The target is a gibberellin regulated protein from Malvaceae.

Target sequence: MVEAEKKDCASKCAFRCSKSWKPKMCNKTCNTCCQRCNDGCVPPGPTANRDVCTCYAQMKTHGNRYKCP

Starting nanobody binder, numbered sequentially along the chain: QVQLVESGGSLVQPGGSLRLSCAASGRTDSLDSIGWFRQAPGKEREFVAAIELFVQTINYADSAKGRFTLSRDNTKNTVYLQMNSLKPDDTAVYYCAASVKESDIRRVEDYAYWGQGTQVTVSS

Folding the sequences together gives this model.
């Protein structure tokens, strides 16, 4: 069963990625990040500051750049 | 396979403002970052500002912070550099550049595609 918080990841990520130049990849990665974090937090909208979502914001790539859009 | 076209360079007085545009075309879905560099006569090309397209993080050189704003058009493959409070030291050819792989967005060497440049001259 998908919990309500994890079900909300799809909606939150659709809004976060609505102005992305790479919308398919943005949605995929955003959902992975949202589900990996217990709080299910996604910055609210395409221009929101990532720092409102601490767990989401702290994930990094091998190149030490932000992982989550 | 990516073309970058800059526009908006002009002669302005100190304290003035300009908005530079960079229109990207071709296989823009392969790009990692788009940024602005500048080169003054007798100097090396230097980083001004760039955006990481996937995560939408914007980085500024220290000389640009507080005066320049990078933005993008959500309906076009266009990036803008709004330059305010211009000083004679900002006089340079401004280049738009794009990279295709995750790397250091401040490094000239990491950018594969370059525009032709647009001249900005700040003079009284």
């Amino acid at each position: 069963m998908v919990e309500a918080e994890k079900k909300d990841c799809a909606s939150k990520c659709a809004f976060r990625c609505s102005k992305s130049w790479k919308p398919k990849m943005c949605n995929k990665t955003c959902n992975t990040c949202c589900q990996r974090c217990n709080d299910g937090c996604v910055p609210p909208g395409p221009t929101a500051n990532r720092d409102v979502c601490t767990c989401y914001a702290q994930m990094k790539t091998h190149g030490n750049r932000y992982k989550c859009p | 396979q990516v073309q970058l076209v800059e526009s908006g360079g002009s002669l302005v007085q100190p304290g003035g403002s300009l908005r530079l545009s960079c229109a990207a075309s071709g296989r823009t879905d392969s790009l990692d970052s788009i940024g602005w560099f500048r080169q003054a006569p007798g100097k090396e090309r230097e980083f001004v500002a760039a955006i990481e397209l996937f995560v939408q993080t914007i980085n500024y050189a220290d000389s640009a912070k507080g005066r320049f704003t990078l933005s993008r058009d959500n309906t076009k493959n266009t990036v803008y550099l709004q330059m305010n409070s211009l000083k004679p030291d900002d006089t340079a050819v401004y280049y738009c550049a794009a990279s295709v792989k995750e790397s250091d967005i401040r490094r000239v060497e990491d950018y594969a595609y370059w525009g032709q440049g647009t001249q900005v001259t700040v003079s009284s």

All structures and binding outcomes here are computed predictions, not laboratory measurements.

## Step 1

Problem: What do E52W and L53E do to predicted affinity?

Solution: They lower it, so the starting design remains the template. Binder Glu52 forms a salt bridge with target Arg65, and binder Leu53 rests against target Trp21. The variant cannot be placed reliably, perhaps because it removes a complementary charge and puts another beside an aromatic ring.

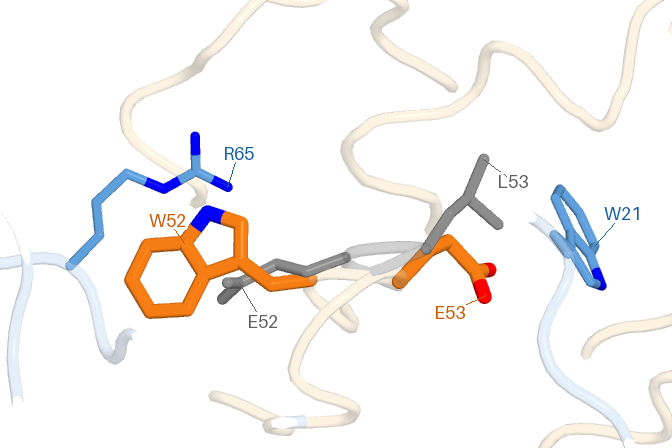
E52W and L53E near target Trp21 and Arg65, with old side chains gray, new ones orange and target residues blue. Throughout, dashed lines are the polar contacts of just the one model drawn; the text counts only contacts that most of the models share.

## Step 2

Problem: Is the V55T, D110N variant expected to bind worse?

Solution: No, better, and it becomes the template. Like valine, the similarly sized Thr55 meets target Tyr66 and hydrogen-bonds through its backbone to target Arg50, though it loses target Pro69. Binder position 110 has no lasting contact either way. Binder Gln56 gains a hydrogen bond to target Pro46's backbone, which may help, but neither mutation can be credited alone.

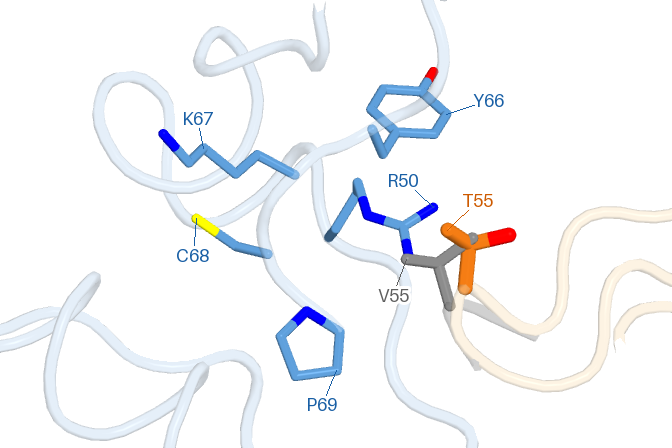
V55T beside target Arg50, Tyr66 and Pro69.

## Step 3

Problem: Good or bad for predicted binding: Q56G?

Solution: Bad, and the template stays. Glycine has no side chain to reach target Pro46. The binder also loses hydrogen bonds from Asp29 to target Lys22 and Arg72 to target Lys19, plus Val79's contact with target Trp21. A more flexible loop may be unsettling the fit.

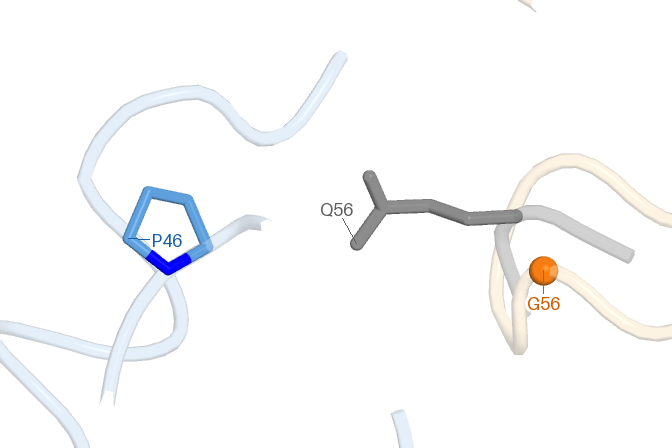
Q56G near target Pro46.

## Step 4

Problem: How do T28V and E52L affect the computed favourability of binding?

Solution: It is about the same, so neither is kept. Binder Val28 gains contact with target Trp21. Leu52 still lies against target Arg65 but cannot form the salt bridge, and binder Glu102 loses its hydrogen bond to target Thr61. Nonpolar gains may offset polar losses.

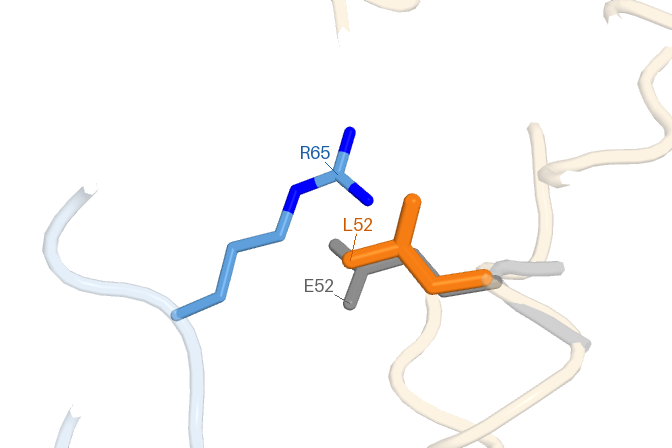
E52L beside target Arg65.

## Step 5

Problem: Is the I34M, E52D, L53F variant predicted to be the better binder?

Solution: No, far worse, and it is dropped. No dependable binding pose emerges. In the template, binder Ile34 and Leu53 both touch target Trp21, so longer or bulkier replacements may crowd it. Aspartate also shortens the binder's reach toward target Arg65.

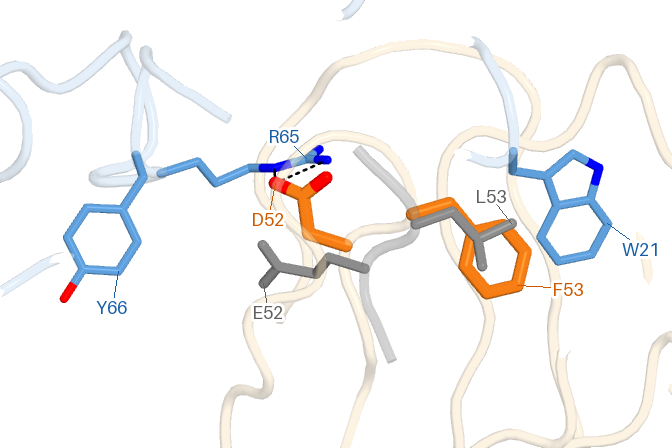
E52D and L53F near target Trp21, Arg65 and Tyr66.

## Step 6

Problem: How would binding shift with L31F, Q56E and T57V?

Solution: It would probably strengthen, and all three join the template. Binder Val57 settles against target Tyr66, which threonine only grazed, plausibly because a methyl suits the ring better than a hydroxyl. Phe31 keeps the backbone hydrogen bond to target Lys22. Glu56 loses the bond to target Pro46, only brushing it and target Lys19 and Ser20. Individual contributions are unresolved.

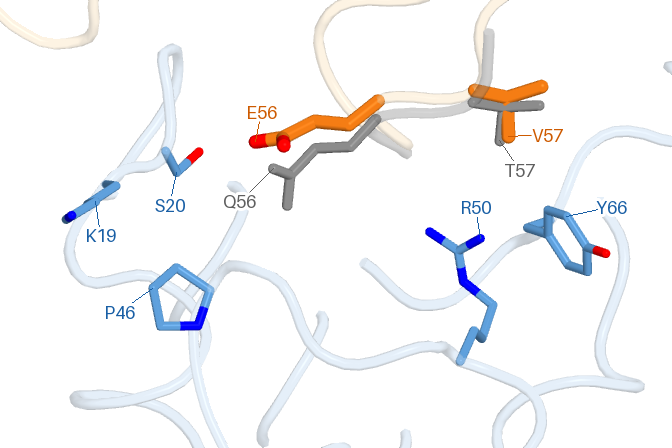
T57V and Q56E near target Lys19, Pro46, Arg50 and Tyr66.

## Step 7

Problem: What does F54I do to predicted affinity?

Solution: It leaves it about unchanged, and Phe54 stays. Binder Phe54 touches target Met25, Thr29 and Pro69; isoleucine keeps Met25 and trades the others for Lys22. Binder Leu53 gains contact with target Lys22, and binder Glu102 with target Thr61. The ring appears dispensable.

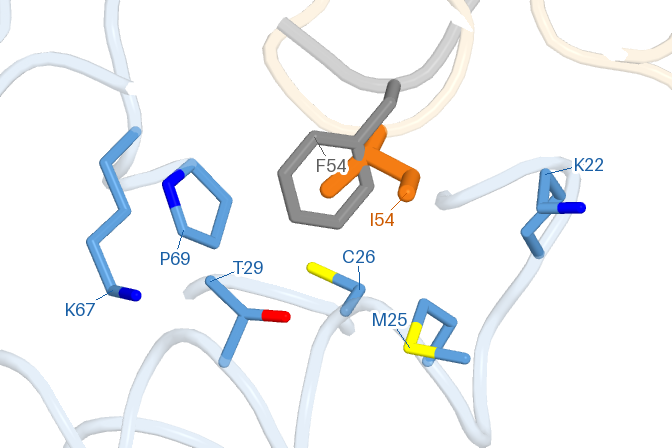
F54I among target Lys22, Met25, Thr29 and Pro69.

## Step 8

Problem: Is the E56Y, E102Y variant expected to bind worse?

Solution: Yes, far worse, so the template holds. Binder Tyr102 still touches target Arg65, but trades glutamate's salt bridge there and hydrogen bond to target Thr61 for a bond to target Gly63's backbone. Binder position 56 remains peripheral. Removing two acids may be costly against this basic surface.

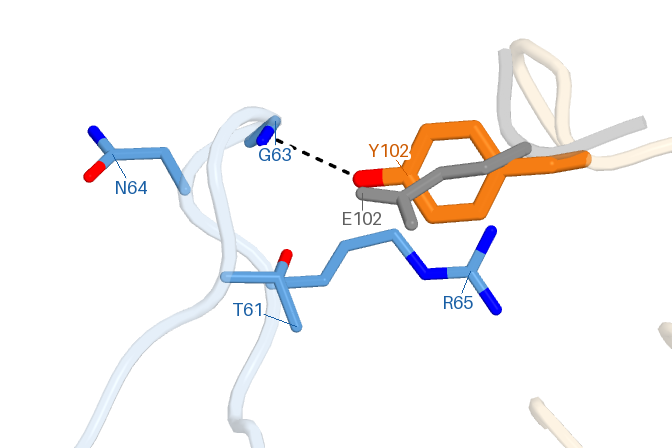
E102Y beside target Thr61, Gly63 and Arg65.

## Step 9

Problem: Good or bad for predicted binding: V57I?

Solution: Very bad, and Val57 stays. Binder Ile57 keeps target Tyr66 and also reaches target Arg50. The contacts do not explain the large drop, though there may be little room for another carbon.

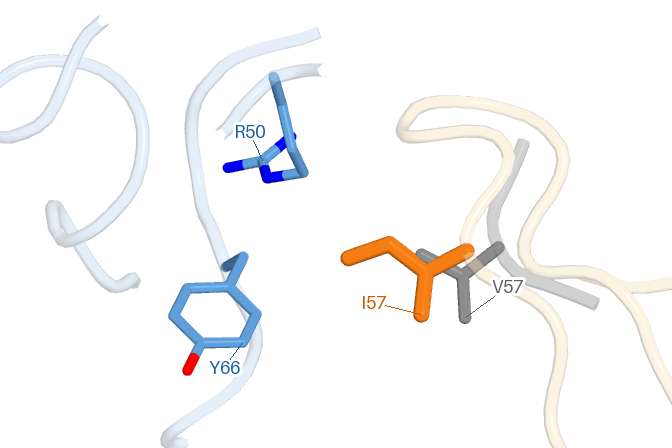
V57I beside target Arg50 and Tyr66.

## Step 10

Problem: How do T28L, D32T and E52D affect the computed favourability of binding?

Solution: It falls steeply, and none is kept. Binder Thr32 replaces a salt bridge to target Arg65 with a backbone hydrogen bond, while Asp52 keeps its bridge but loses close packing. Position 28 still only skims target Trp21. Despite gains elsewhere, binder Ile34 and Asn77 leave Trp21 and binder Asn74 leaves target Lys19, suggesting a shifted fit.

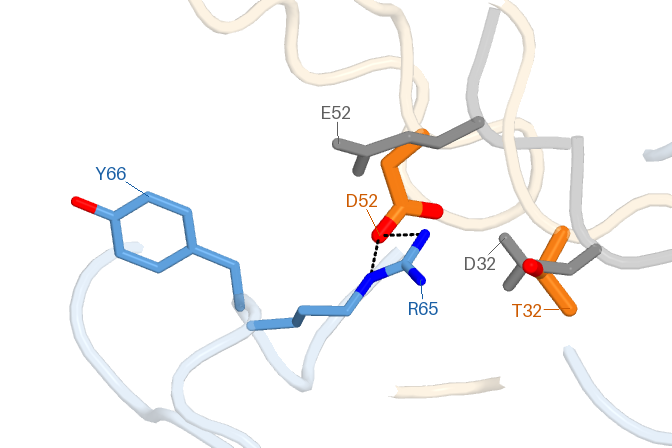
E52D and D32T near target Arg65 and Tyr66.

## Step 11

Problem: Is the F54M, S103D variant predicted to be the better binder?

Solution: No, comparable, and the template is unchanged. Flexible binder Met54 retains phenylalanine's contacts and adds target Cys26. Binder Asp103 keeps the backbone hydrogen bond to target Arg65 without forming a salt bridge. The extra contacts of step 7 reappear, again without net benefit.

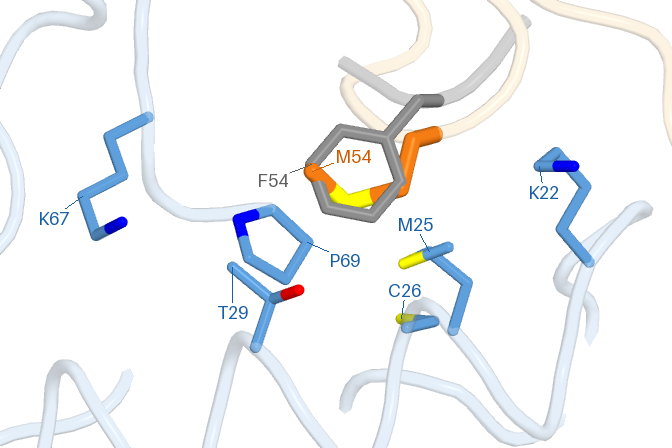
F54M among target Met25, Cys26, Thr29 and Pro69.

## Step 12

Problem: How would binding shift with F31L, S103G and I105L?

Solution: It would likely weaken greatly, so all are discarded. Binder Leu31 preserves the backbone bond to target Lys22, but Gly103 loses its bond to target Arg65, and Leu105 loses a faint contact there. Glycine may loosen the binder's CDR3 loop, though its effect is not isolated.

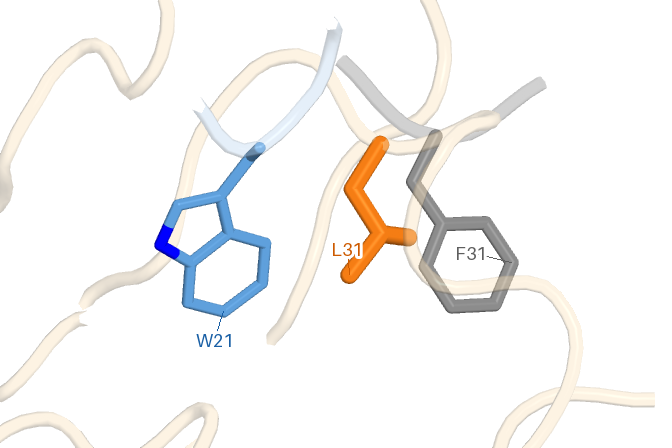
F31L near target Trp21.

## Step 13

Problem: What does F54L do to predicted affinity?

Solution: It raises it, giving a new template. Binder Leu54 keeps target Met25 and Pro69 and exchanges Thr29 for Cys26, while binder Glu102 gains packing against target Thr61. The methionine variant makes these contacts too without improving, so leucine's particular shape may be what suits this nonpolar patch.

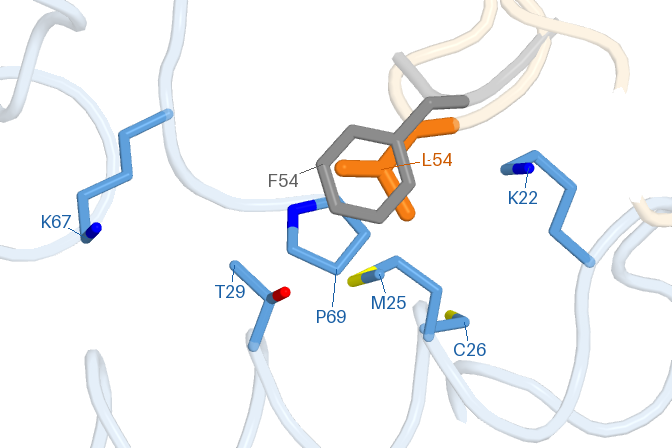
F54L among target Met25, Cys26, Thr29 and Pro69.

## Step 14

Problem: Is the T55Y variant expected to bind worse?

Solution: Yes, much worse, and Thr55 stays. Binder Tyr55 retains target Arg50 and Tyr66 and adds Lys67 and Cys68. However, binder Glu102 leaves target Thr61, and binder Thr28 loses its backbone bond to target Trp21. The large ring may displace the binder.

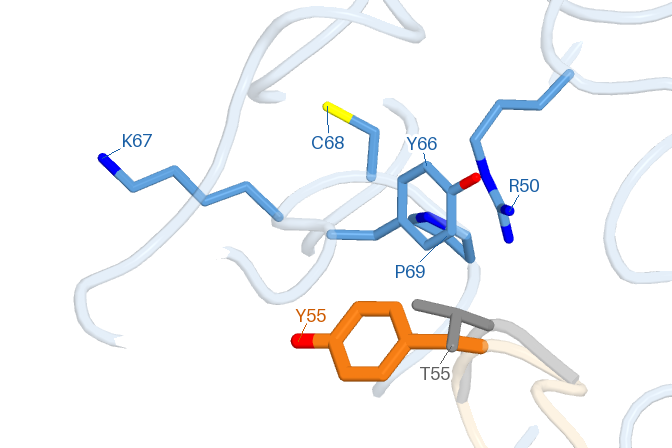
T55Y beside target Arg50, Tyr66, Lys67 and Cys68.

## Step 15

Problem: Good or bad for predicted binding: T28L, S30Y and L53W?

Solution: Very bad, and the template stands. Binder Leu28 loses threonine's backbone bond and packing with target Trp21, while position 30 still only grazes target Lys22. Binder Trp53 touches both, as leucine does, but binder Ile34 leaves Trp21 and binder Arg72 loses its bond to target Lys19. Crowding is a plausible cause.

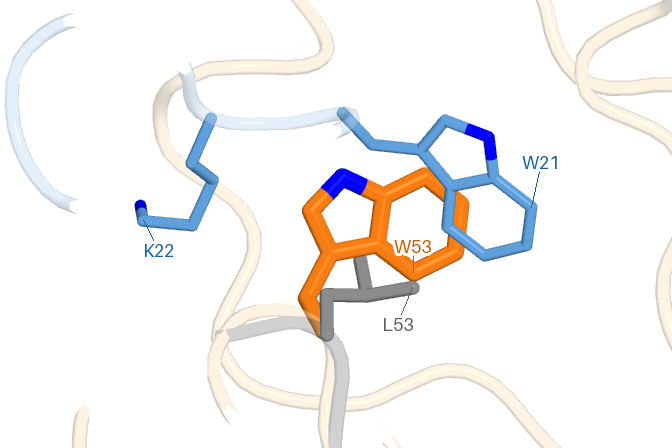
L53W beside target Trp21 and Lys22.

## Step 16

Problem: How does S30F affect the computed favourability of binding?

Solution: It is essentially unaffected, and Ser30 stays. Either side chain only brushes target Lys22, so the ring probably finds little to bury. Binder Thr28 gains a hydrogen bond to target Trp21, while binder Ser103 loses one to target Arg65.

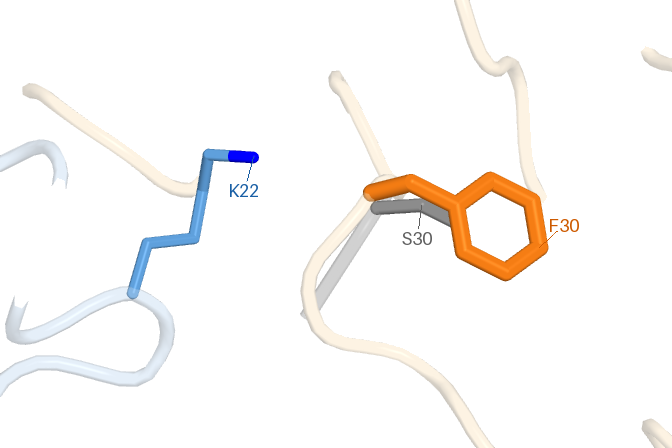
S30F near target Lys22.

## Step 17

Problem: Is the T55W, V57Y variant predicted to be the better binder?

Solution: No, far worse, and it is dropped. Binder Thr55 and Val57 both fit against target Tyr66, and with two large rings instead, the model finds no trustworthy pose. Steps 9 and 14 likewise suggest limited space.

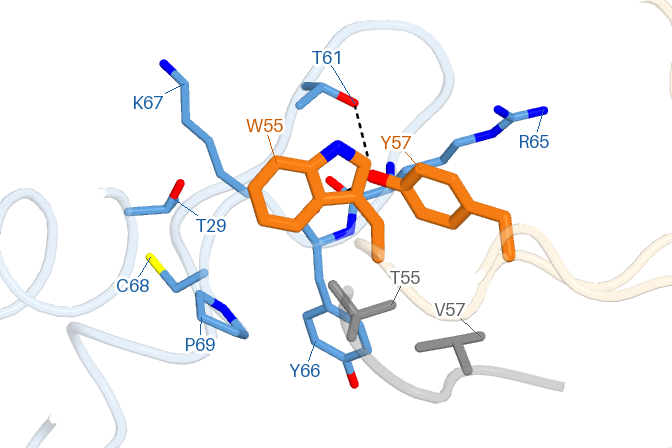
T55W and V57Y near target Arg65, Tyr66 and Pro69.

## What the predictions favor

The best design is the template from step 13, carrying L31F, F54L, V55T, Q56E, T57V and D110N. It is predicted to bind far better than the start, with a confidently modelled interface.

Final sequence: QVQLVESGGSLVQPGGSLRLSCAASGRTDSFDSIGWFRQAPGKEREFVAAIELLTEVINYADSAKGRFTLSRDNTKNTVYLQMNSLKPDDTAVYYCAASVKESDIRRVENYAYWGQGTQVTVSS

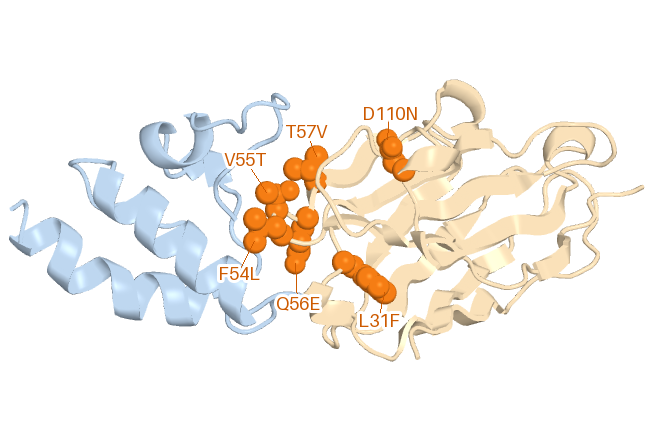
The final complex, target pale blue and binder pale orange, with side chains that differ from the start as orange spheres.

Target Trp21 is surrounded by binder Ala24, Thr28, Ile34, Leu53, Arg72 and Val79. The predictions favor keeping moderately sized nonpolar side chains at 34 and 53; every combination that enlarges or charges 53 fares worse.

At target Arg65, they favor binder acids Asp32, Glu52 and Glu102, supported by Ser103's backbone bond. Glu52 is not indispensable, since leucine is tolerated alongside T28V.

Against target Met25, Cys26 and Pro69, leucine is the best residue tried at binder position 54. Beside target Tyr66, the predictions favor small, branched Thr55 and Val57. They disfavor extra bulk at either position, even when it adds contacts, and glycine at 56.